# Reading an antibody interface with arsenite methyltransferase

The starting design was an antibody Fv modeled against a bacterial arsenite methyltransferase.

Target sequence: MNIGHIGYSLAEKKKLICPWQLAPLIDNRLRPFVHNPEKIFAPYVAEGMTVLDVGCGAGFTSLGLARIVGDRGLVIAADIQSKMLRMVKERAVRAGLSNRIRVHLCEPVHIGLQEELDFAVAFFMVHEVPDVRAFLEEIYKLLKADGRFFITEPKIHVGFRAFRRVIQESQEVGFEIAERPSVRFGQTVLLVKGN

Starting design: VH: QVQLQESGPGLVKPSQTLSLTCSFSGFSLSTSGYRIGWIRQPSGKGLEWLAHINYEGTARYNPSLKSRLTISKDTSKNQVSLKITSVTAADTAVYFCARTNVANPENNSWGQGTLVTVSS VL: DIQMTQSTSSLSASVGDRVTITCRASQSIYNNLNWYQQKPGKAVKLLIYWASRLASGVPSRFSGSGSGTDYTLTISSLQQEDFATYFCQQRRDFPYTFGQGTKLEIK

The predicted pose of the binder on its target:
Amino acid sequence: MNIGHIGYSLAEKKKLICPWQLAPLIDNRLRPFVHNPEKIFAPYVAEGMTVLDVGCGAGFTSLGLARIVGDRGLVIAADIQSKMLRMVKERAVRAGLSNRIRVHLCEPVHIGLQEELDFAVAFFMVHEVPDVRAFLEEIYKLLKADGRFFITEPKIHVGFRAFRRVIQESQEVGFEIAERPSVRFGQTVLLVKGN
Amino acid sequence: QVQLQESGPGLVKPSQTLSLTCSFSGFSLSTSGYRIGWIRQPSGKGLEWLAHINYEGTARYNPSLKSRLTISKDTSKNQVSLKITSVTAADTAVYFCARTNVANPENNSWGQGTLVTVSS
Amino acid sequence: DIQMTQSTSSLSASVGDRVTITCRASQSIYNNLNWYQQKPGKAVKLLIYWASRLASGVPSRFSGSGSGTDYTLTISSLQQEDFATYFCQQRRDFPYTFGQGTKLEIK
């Protein structure tokens, strides 16, 4: 194998993984009145599922998902910041959910997940990803057949045109649109890994 | 009210092509998330998933039968068709169509089925 | 292909009995499992999806449980209308495969 091909592939993976967004910490005491992750995700997530919360921040969404998947399920809370993941672990212990949540520190080279995912969520983080296409391709590979990907982006920071482009790129990767869920103050799409 | 109804020839001779039609009402296949699939059941046996088609017209087939199956839709007529080529006695079964929704799996509706017998 | 096995092909029970029907997958399916009820001459009816979620309009005496490869459908107090054939189906991976069915007969 040529050194150039190996080097090019590694550089692309480092670039695609390394700039994962710092999940903005919009976690405050009023957020549960605006967003209820259990209510938002209960139609799509069930007991026993393996779910990825990509760009999880301090774990607001991850904790809600953990309540849904139950003791036989798994939430993978992924972020680029070890500080955020430490907060996720602390909050999971306090909530009695530590057995359902696995933190994952993003590496520059790749995401080393072994399980296939039933569900993935990108909550208010895709607009901070420098290479959206490569990000979508990574999620696509991790999902099982008919696995679903929930993307929501803030209406304030993300224009309708920019969100439509995310949807279009997702479809080019191989996703089909399953639904347009309603999330307060968000633009949302539920995608499915078609075939 | 969601309704699906299968129609077919009843009797088909070996080596011929079996054509089935699913006529439906109460929803549109143009709506994202919906798929129409075909399932069959030989007498006294289990169910076998054959194919489905989604709102964009993208089809998937059971790999064991893929070379013999064609699924298509006619959105203007609210119909989905399945063709099975080169039939044998092993294709004798009750054939069902079903609607599924990948976003909301409880939205799962079947027709009553139609018997197709492959016999000389 | 993921194989689904319902080891009991026929089960006899009386009205009022608690009935358990089992389904085993050849590999983990992560609760991507449906249960269906089939009666002669009638459309197949979804009872349970995602292993444990009760479909709309299905009586609460039906429940589903399990994880990994082992799943169960339970009818807590059997009614006259529950005599039927029950199928599991995995939807974890393509093609979507069914168990052979368990026929529930009156004793």
């Amino acid at each position: 194998m040529n050194i150039g091909h190996i080097g090019y592939s590694l550089a692309e993976k480092k670039k695609l993984i390394c700039p994962w967004q710092l999940a903005p910490l919009i976690d405050n005491r009023l957020r549960p009145f605006v967003h209820n992750p259990e209510k938002i995700f209960a139609p799509y997530v069930a007991e026993g599922m393996t779910v990825l919360d990509v760009g999880c921040g301090a774990g607001f969404t991850s904790l809600g998902l953990a309540r849904i998947v139950g003791d036989r399920g798994l939430v993978i809370a992924a972020d680029i910041q070890s500080k955020m993941l430490r907060m996720v672990k602390e909050r999971a212990v306090r909530a009695g959910l530590s057995n359902r949540i696995r933190v994952h520190l993003c590496e520059p080279v790749h995401i080393g997940l072994q399980e296939e995912l039933d569900f993935a969520v990108a909550f208010f983080m895709v607009h901070e990803v420098p290479d959206v296409r490569a990000f979508l391709e990574e999620i696509y590979k991790l999902l099982k057949a008919d696995g679903r990907f929930f993307i929501t982006e803030p209406k304030i920071h993300v224009g309708f045109r920019a969100f439509r482009r995310v949807i279009q790129e997702s479809q080019e990767v191989g996703f089909e649109i399953a639904e347009r869920p309603s999330v307060r103050f968000g633009q949302t799409v539920l995608l499915v890994k078609g075939n | 009210q969601v309704q699906l109804q299968e129609s077919g020839p009843g009797l088909v001779k070996p080596s011929q092509t079996l054509s089935l039609t699913c006529s439906f009402s109460g929803f549109s296949l143009s709506t994202s998330g919906y798929r129409i699939g075909w399932i069959r059941q030989p007498s006294g046996k289990g169910l076998e998933w054959l194919a489905h088609i989604n709102y964009e017209g993208t089809a998937r087939y059971n790999p064991s039968l893929k070379s013999r199956l064609t699924i298509s839709k006619d959105t203007s007529k609210n119909q989905v068709s399945l063709k099975i080529t080169s039939v044998t006695a092993a294709d004798t079964a009750v054939y069902f169509c079903a609607r599924t929704n990948v976003a909301n799996p409880e939205n799962n509706s079947w027709g009553q089925g139609t018997l197709v017998t492959v016999s000389s | 292909d993921i194989q689904m096995t319902q080891s009991t092909s026929s089960l006899s029970a009386s009205v009022g009995d608690r009935v358990t029907i089992t389904c085993r997958a050849s590999q983990s399916i992560y609760n991507n499992l449906n249960w269906y009820q089939q009666k002669p001459g009638k459309a197949v009816k979804l009872l349970i999806y995602w292993a444990s979620r009760l479909a709309s309009g299905v009586p609460s005496r039906f429940s589903g449980s399990g994880s990994g490869t082992d799943y169960t459908l339970t009818i807590s107090s059997l009614q006259q209308e529950d005599f039927a054939t029950y199928f599991c189906q995995q939807r974890r991976d393509f093609p979507y495969t069914f168990g052979q069915g368990t026929k529930l007969e009156i004793k």

Binder residues carry a VH or VL label, and unlabeled residues belong to the target. Numbering runs sequentially along each chain, without an antibody scheme.

VH sat along the target strand running from Glu176 to Glu179, with VH Arg35 forming salt bridges to Asp146 and Glu176. VL Trp50 lay against the loop from Pro43 to Met49, while VL Arg92 paired with Glu116 and Asp118.

All structures and binding effects described here were computed, and none was tested experimentally. Each variant was compared with its parent, the best design up to that point.

## 1. VL W50L

W50L, in CDR-L2, was predicted to be severely damaging. The tryptophan had rested against Pro43, Tyr44, Ala46, Met49 and Arg148, and with leucine the complex could not be modeled reliably. Leucine is also hydrophobic, but it probably could not cover the surface spanned by the broad indole ring.

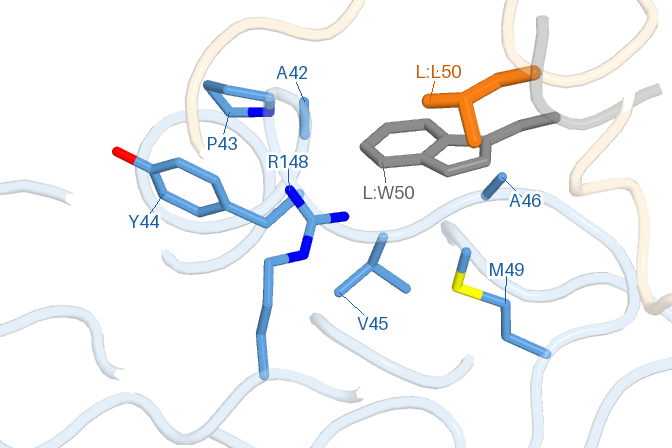
VL W50L is shown with the old side chain in gray, the new one in orange, and target residues Ala42 to Ala46, Met49 and Arg148 in blue. Throughout, dashed lines are the polar contacts of just the one model drawn; a bond that most other predictions lack is treated as absent in the text.

## 2. VH A103D

The calculation strongly disfavored A103D in CDR-H3. Alanine had fitted against Ala178 and Glu179, whereas the variant had no dependable placement on the target. A plausible cause was the arrival of a larger, negatively charged group beside Glu179.

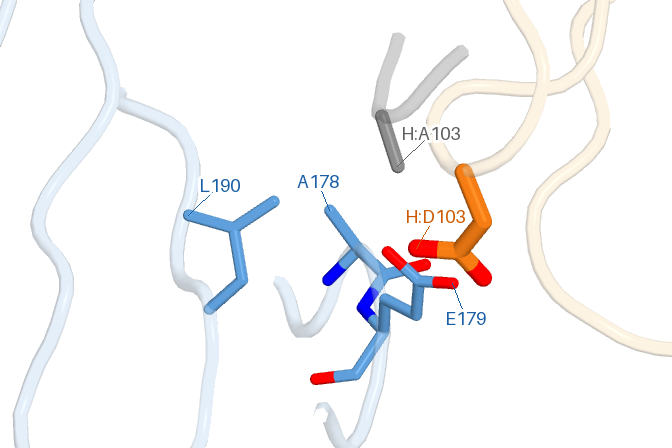
VH A103D is overlaid on the parent's pose near Ala178, Glu179 and Leu190.

## 3. VH E56L

Predicted binding was much weaker with E56L in CDR-H2. The glutamate had only grazed Gln171, yet leucine left the binding arrangement uncertain. So marginal a contact did not explain so large a loss.

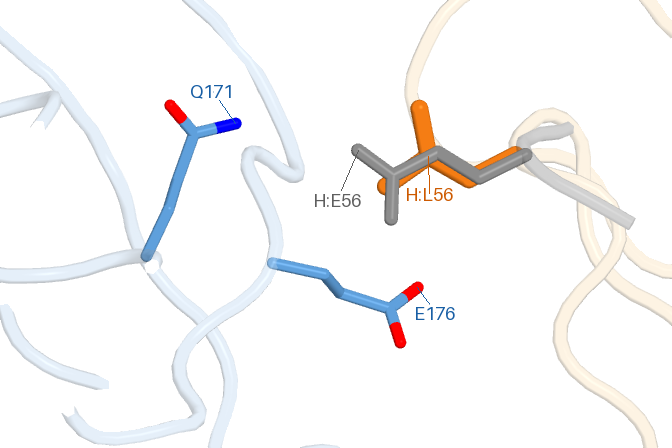
VH E56L is superimposed on the parent's pose beside Gln171 and Glu176.

## 4. VL R91K

The CDR-L3 mutation R91K was predicted to be advantageous, and this variant became the parent. Arginine had brushed Lys144 and Asp146, while lysine retained only a light touch on Lys144. The positive charge was conserved on a slimmer side chain, but the contacts offered no clear reason for the gain.

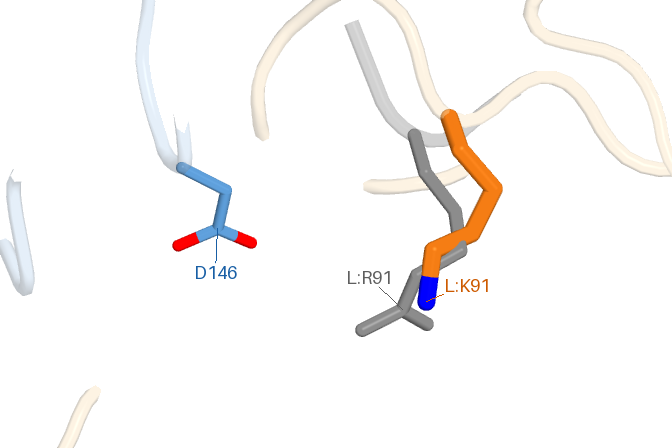
VL R91K is shown with Asp146.

## 5. VH S32E

S32E, in CDR-H1, was predicted to strengthen binding and was carried forward. Like serine, glutamate lay against Ile177, but it also reached Arg180 to form a salt bridge. Its added length and complementary charge probably accounted for the benefit.

Elsewhere, the backbone of VH Val102 gained a hydrogen bond to Arg148, VL Trp50 regained contact with that arginine, and VL Phe94 settled against Asn195.

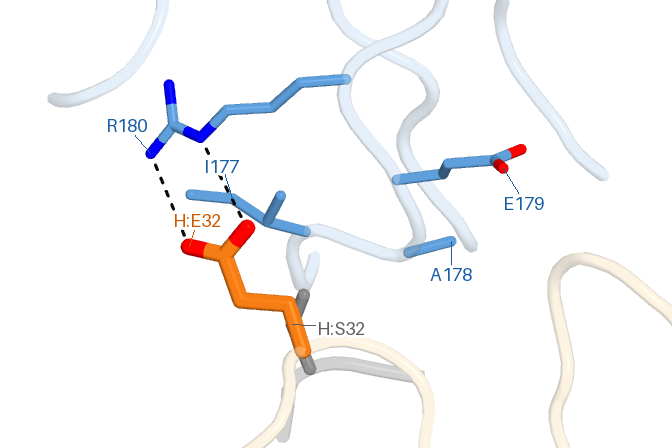
VH S32E appears alongside Ile177, Ala178, Glu179 and Arg180.

## 6. VH N104H

The variant with N104H in CDR-H3 outperformed its parent in silico and replaced it. Asparagine had scarcely reached Glu179, whereas histidine leaned on it and formed a hydrogen bond. An imidazole ring offers both a flat surface and a hydrogen bond donor, which apparently outweighed the lost contact between VL Phe94 and Asn195.

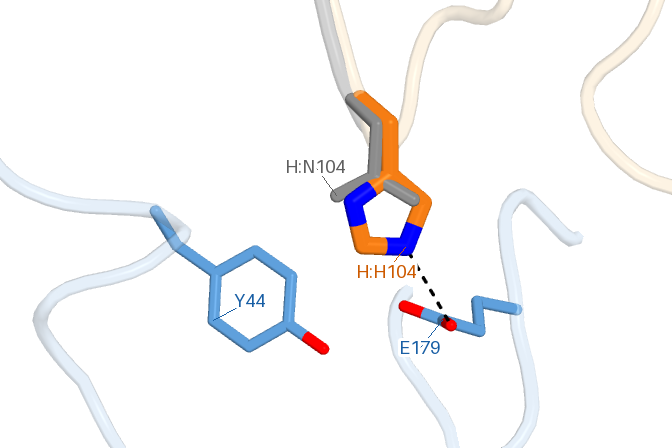
VH N104H is drawn with Tyr44 and Glu179.

## 7. VH G33A

G33A, in CDR-H1, was predicted to weaken binding greatly. Glycine had shared a main-chain hydrogen bond with Ile177, and alanine pressed against Ala178 instead. Also lost were the VH Glu32 salt bridge to Arg180, the VH Tyr55 hydrogen bond to the Ile177 backbone, and VH Val102 packing against Ala178. Where backbones approach so closely, even a methyl group may be enough to displace neighboring contacts.

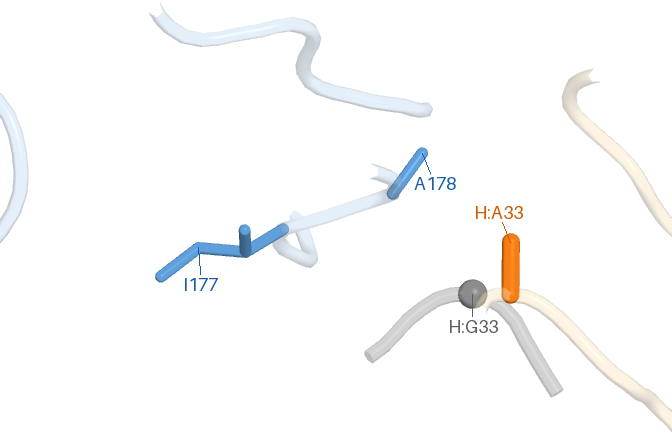
VH G33A is shown beside Ile177 and Ala178.

## 8. VH R60K and VH N108E

Together, R60K in CDR-H2 and N108E in CDR-H3 were predicted to be tolerated, without a gain, so the parent was retained. VH Arg60 had skimmed Gly194 and Asn195, and lysine lay more fully against Asn195. VH position 108 made no consistent target contact with either side chain. The separate effects of the mutations remained unknown.

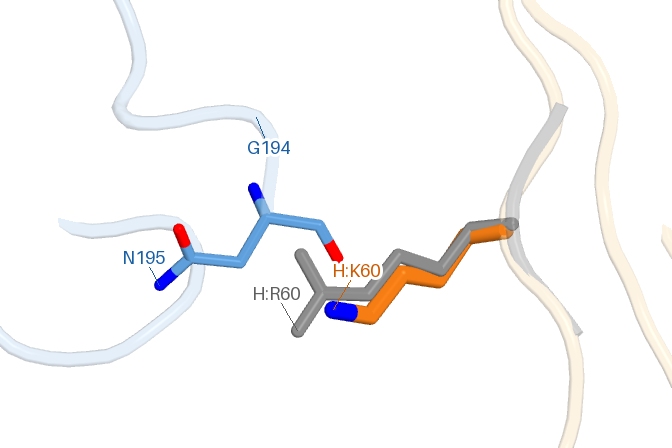
VH R60K appears with Gly194 and Asn195.

## 9. VH E56N

Predicted binding was essentially unchanged by E56N, which was not kept. In this parent the CDR-H2 glutamate formed a hydrogen bond to Gln171, while asparagine merely brushed Glu176. Both that bond and the negative charge therefore seemed dispensable.

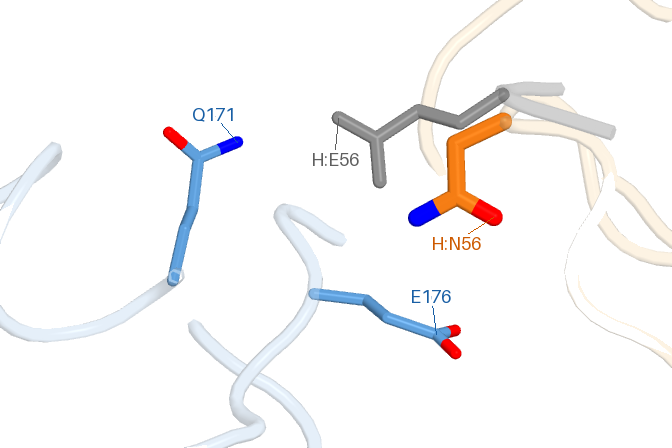
VH E56N is drawn with Gln171 and Glu176.

## 10. VH G33E

The G33E variant underperformed by a wide margin in silico. Glycine's backbone bond to Ile177 gave way to a complex with no trustworthy pose. As with alanine, there was probably too little room for a side chain, and a carboxylate near this acidic strand may have added repulsion.

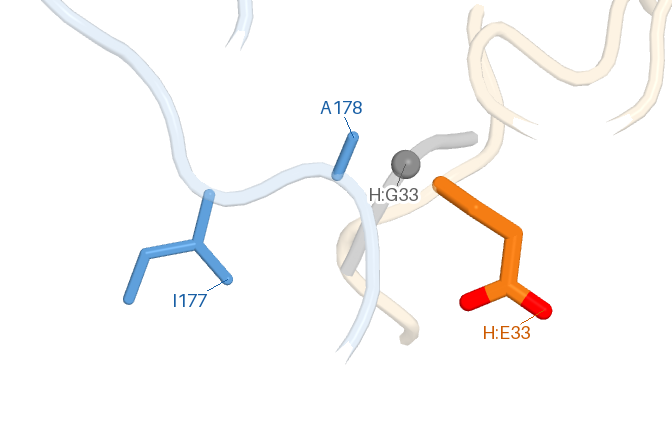
VH G33E is shown next to Ile177 and Ala178.

## 11. VH T58N

T58N, in CDR-H2, was neutral in the calculation and was left behind. Threonine had rested on Asn195, which the new asparagine only just reached. Close packing from this position onto the target's terminal residue appeared to matter little.

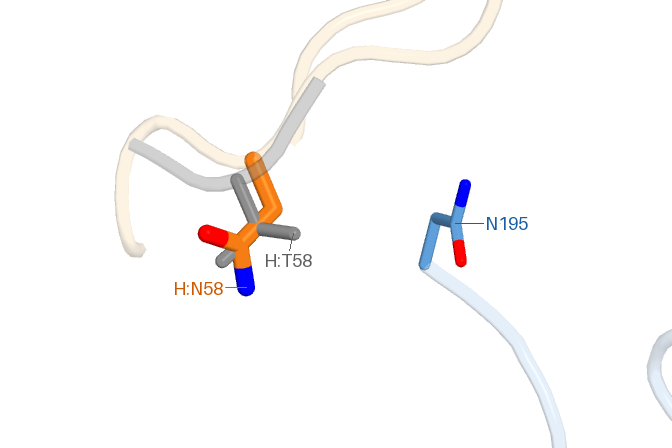
VH T58N appears beside Asn195.

## 12. VH E56T and VH V102T

The calculation favored the combination of E56T in CDR-H2 and V102T in CDR-H3, and both passed into the new parent. VH Thr56 gave up the hydrogen bond to Gln171 and had no lasting target contact. VH Thr102 kept valine's packing against Val192, though not against Ala178, and its backbone bonded to Arg148. VH Tyr55 lost its packing against Glu176.

Threonine preserves valine's branched shape while adding a hydroxyl, which may have suited these partly polar surroundings. However, the Arg148 bond had appeared earlier with valine, so the contacts did not clearly explain the gain, and neither mutation could be credited alone.

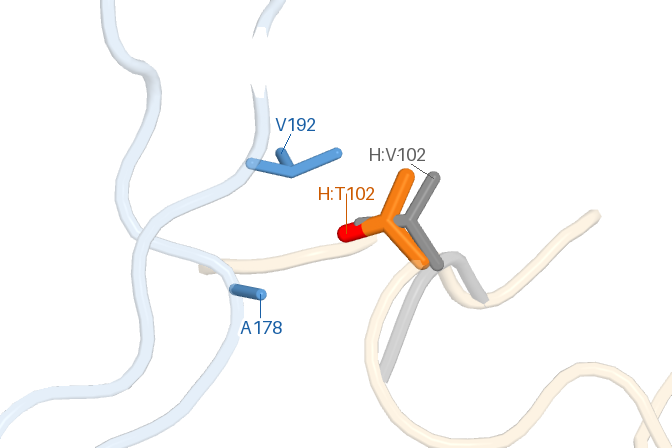
VH V102T is drawn with Ala178 and Val192.

## 13. VH R35N

R35N, in CDR-H1, was predicted to be highly damaging. Arginine had bridged Asp146 and Glu176, and without it the Fv could not be positioned with confidence. Short, neutral asparagine presumably lacked both the reach and the charge to engage these carboxylates.

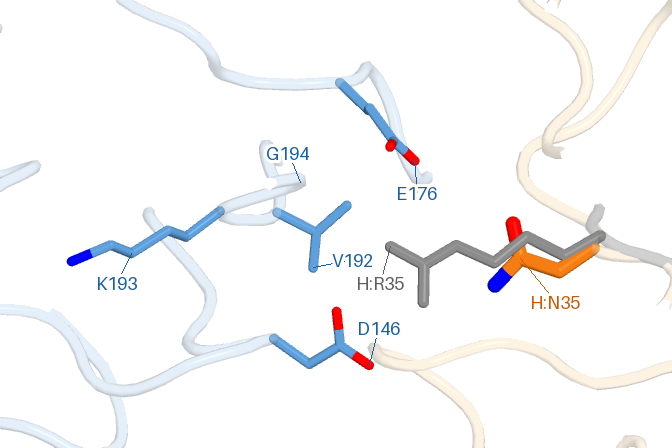
VH R35N is laid onto the parent's pose near Asp146, Glu176, Val192, Lys193 and Gly194.

## 14. VH T102E and VL R53L

Predicted binding was far weaker when T102E in CDR-H3 was combined with R53L in CDR-L2. VH Glu102 still touched Val192, but it lacked the backbone bond to Arg148 and brought negative charge close to Asp146. VL Arg53 had lain against Ala46 and bonded to the backbones of Ala42 and Val45, whereas leucine only grazed Ala46.

VL Trp50 also lost its packing against Tyr44 and Arg148, as did VL Arg92 against Lys144, although the VH Ala103 backbone picked up a bond to Arg148. Charge repulsion and a looser hold on the target loop were both plausible causes, and this variant could not separate them.

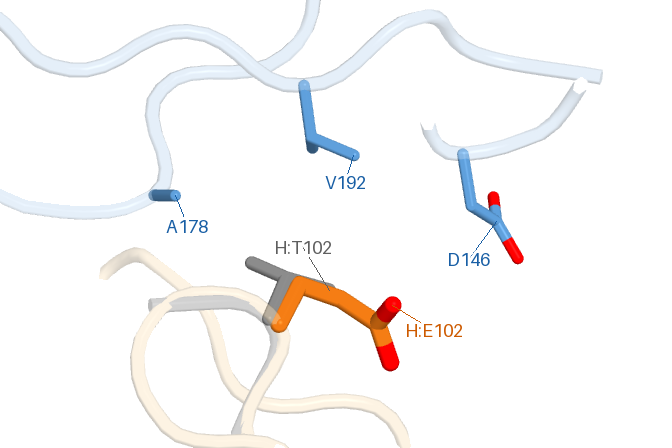
VH T102E is shown with Asp146, Ala178 and Val192.

## 15. VH A59T

The variant with A59T in CDR-H2 performed much like its parent in silico and was not adopted. Neither alanine nor threonine engaged the target consistently, which probably explained the indifference.

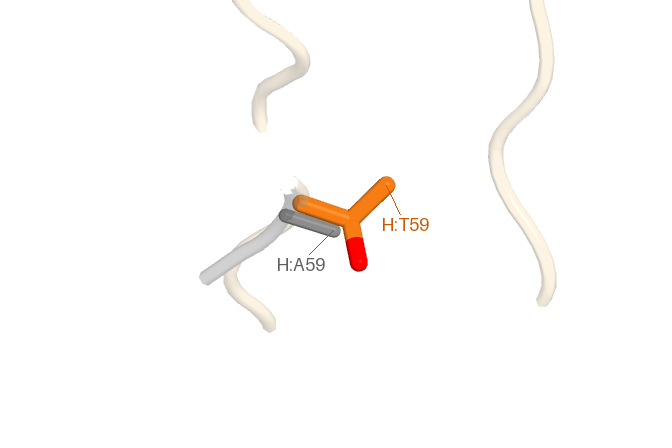
VH A59T is shown with no target residue near enough to draw.

## 16. VL N32D

N32D, in CDR-L1, was predicted to be tolerated but brought no advantage, so the parent stayed. Aspartate remained against Lys144 and replaced asparagine's hydrogen bond with a salt bridge. It also sat near the like-charged Asp118, and VL Arg92 lost its packing against Glu116. On this patch of mixed charge, the gains and penalties may have canceled.

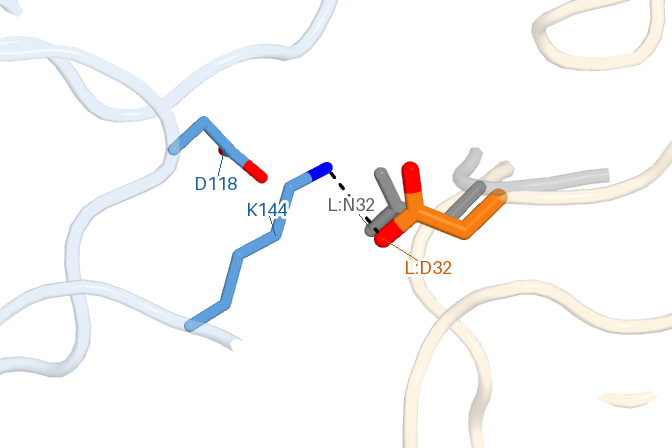
VL N32D appears with Asp118 and Lys144.

## The final design and what the predictions favored

The best design overall was variant 12, which carried VL R91K together with VH S32E, E56T, V102T and N104H. Its predicted binding was much stronger than that of the starting design, and its interface was modeled with confidence.

Final design: VH: QVQLQESGPGLVKPSQTLSLTCSFSGFSLSTEGYRIGWIRQPSGKGLEWLAHINYTGTARYNPSLKSRLTISKDTSKNQVSLKITSVTAADTAVYFCARTNTAHPENNSWGQGTLVTVSS VL: DIQMTQSTSSLSASVGDRVTITCRASQSIYNNLNWYQQKPGKAVKLLIYWASRLASGVPSRFSGSGSGTDYTLTISSLQQEDFATYFCQQKRDFPYTFGQGTKLEIK

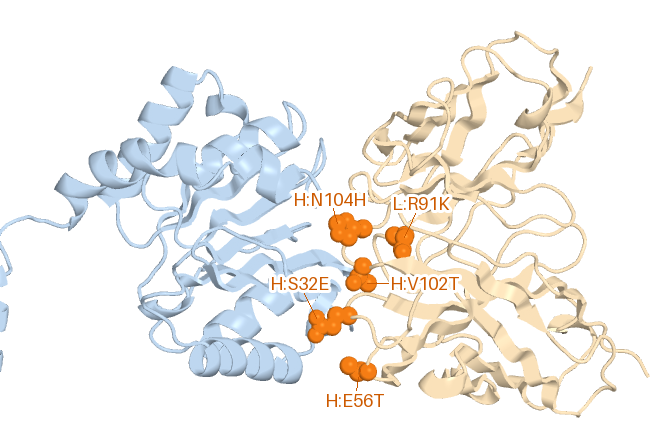
The whole final complex is shown with the target in pale blue, the binder in pale orange, and side chains that differ from the start as orange spheres.

Along the strand from Glu176 to Glu179, the predictions favored a close approach, with glycine at VH 33 for backbone pairing and a small, uncharged alanine at VH 103. Around these they favored complementary polar side chains: arginine at VH 35 for Asp146 and Glu176, glutamate at VH 32 for Arg180, and histidine at VH 104 for Glu179. On the target loop around Tyr44, they favored the broad aromatic ring of VL Trp50.

A compact, neutral residue at VH 102 and a hydrogen-bonding arginine at VL 53 also appeared suitable, though that evidence came only from paired mutations. Lysine was preferred to arginine at VL 91, while the salt bridges of VL Arg92 persisted without being tested by mutation. VH 58 and 59 accepted modest changes, and VH 56 accepted the polar residues tried but not leucine.

The predictions argued against adding a side chain at VH 33, shrinking VL Trp50 or removing VH Arg35. They also cautioned against placing new acidic groups near the target's own carboxylates: added negative charge helped where it met Arg180, but brought no gain beside Asp118 and accompanied large losses when introduced at VH 102 or 103.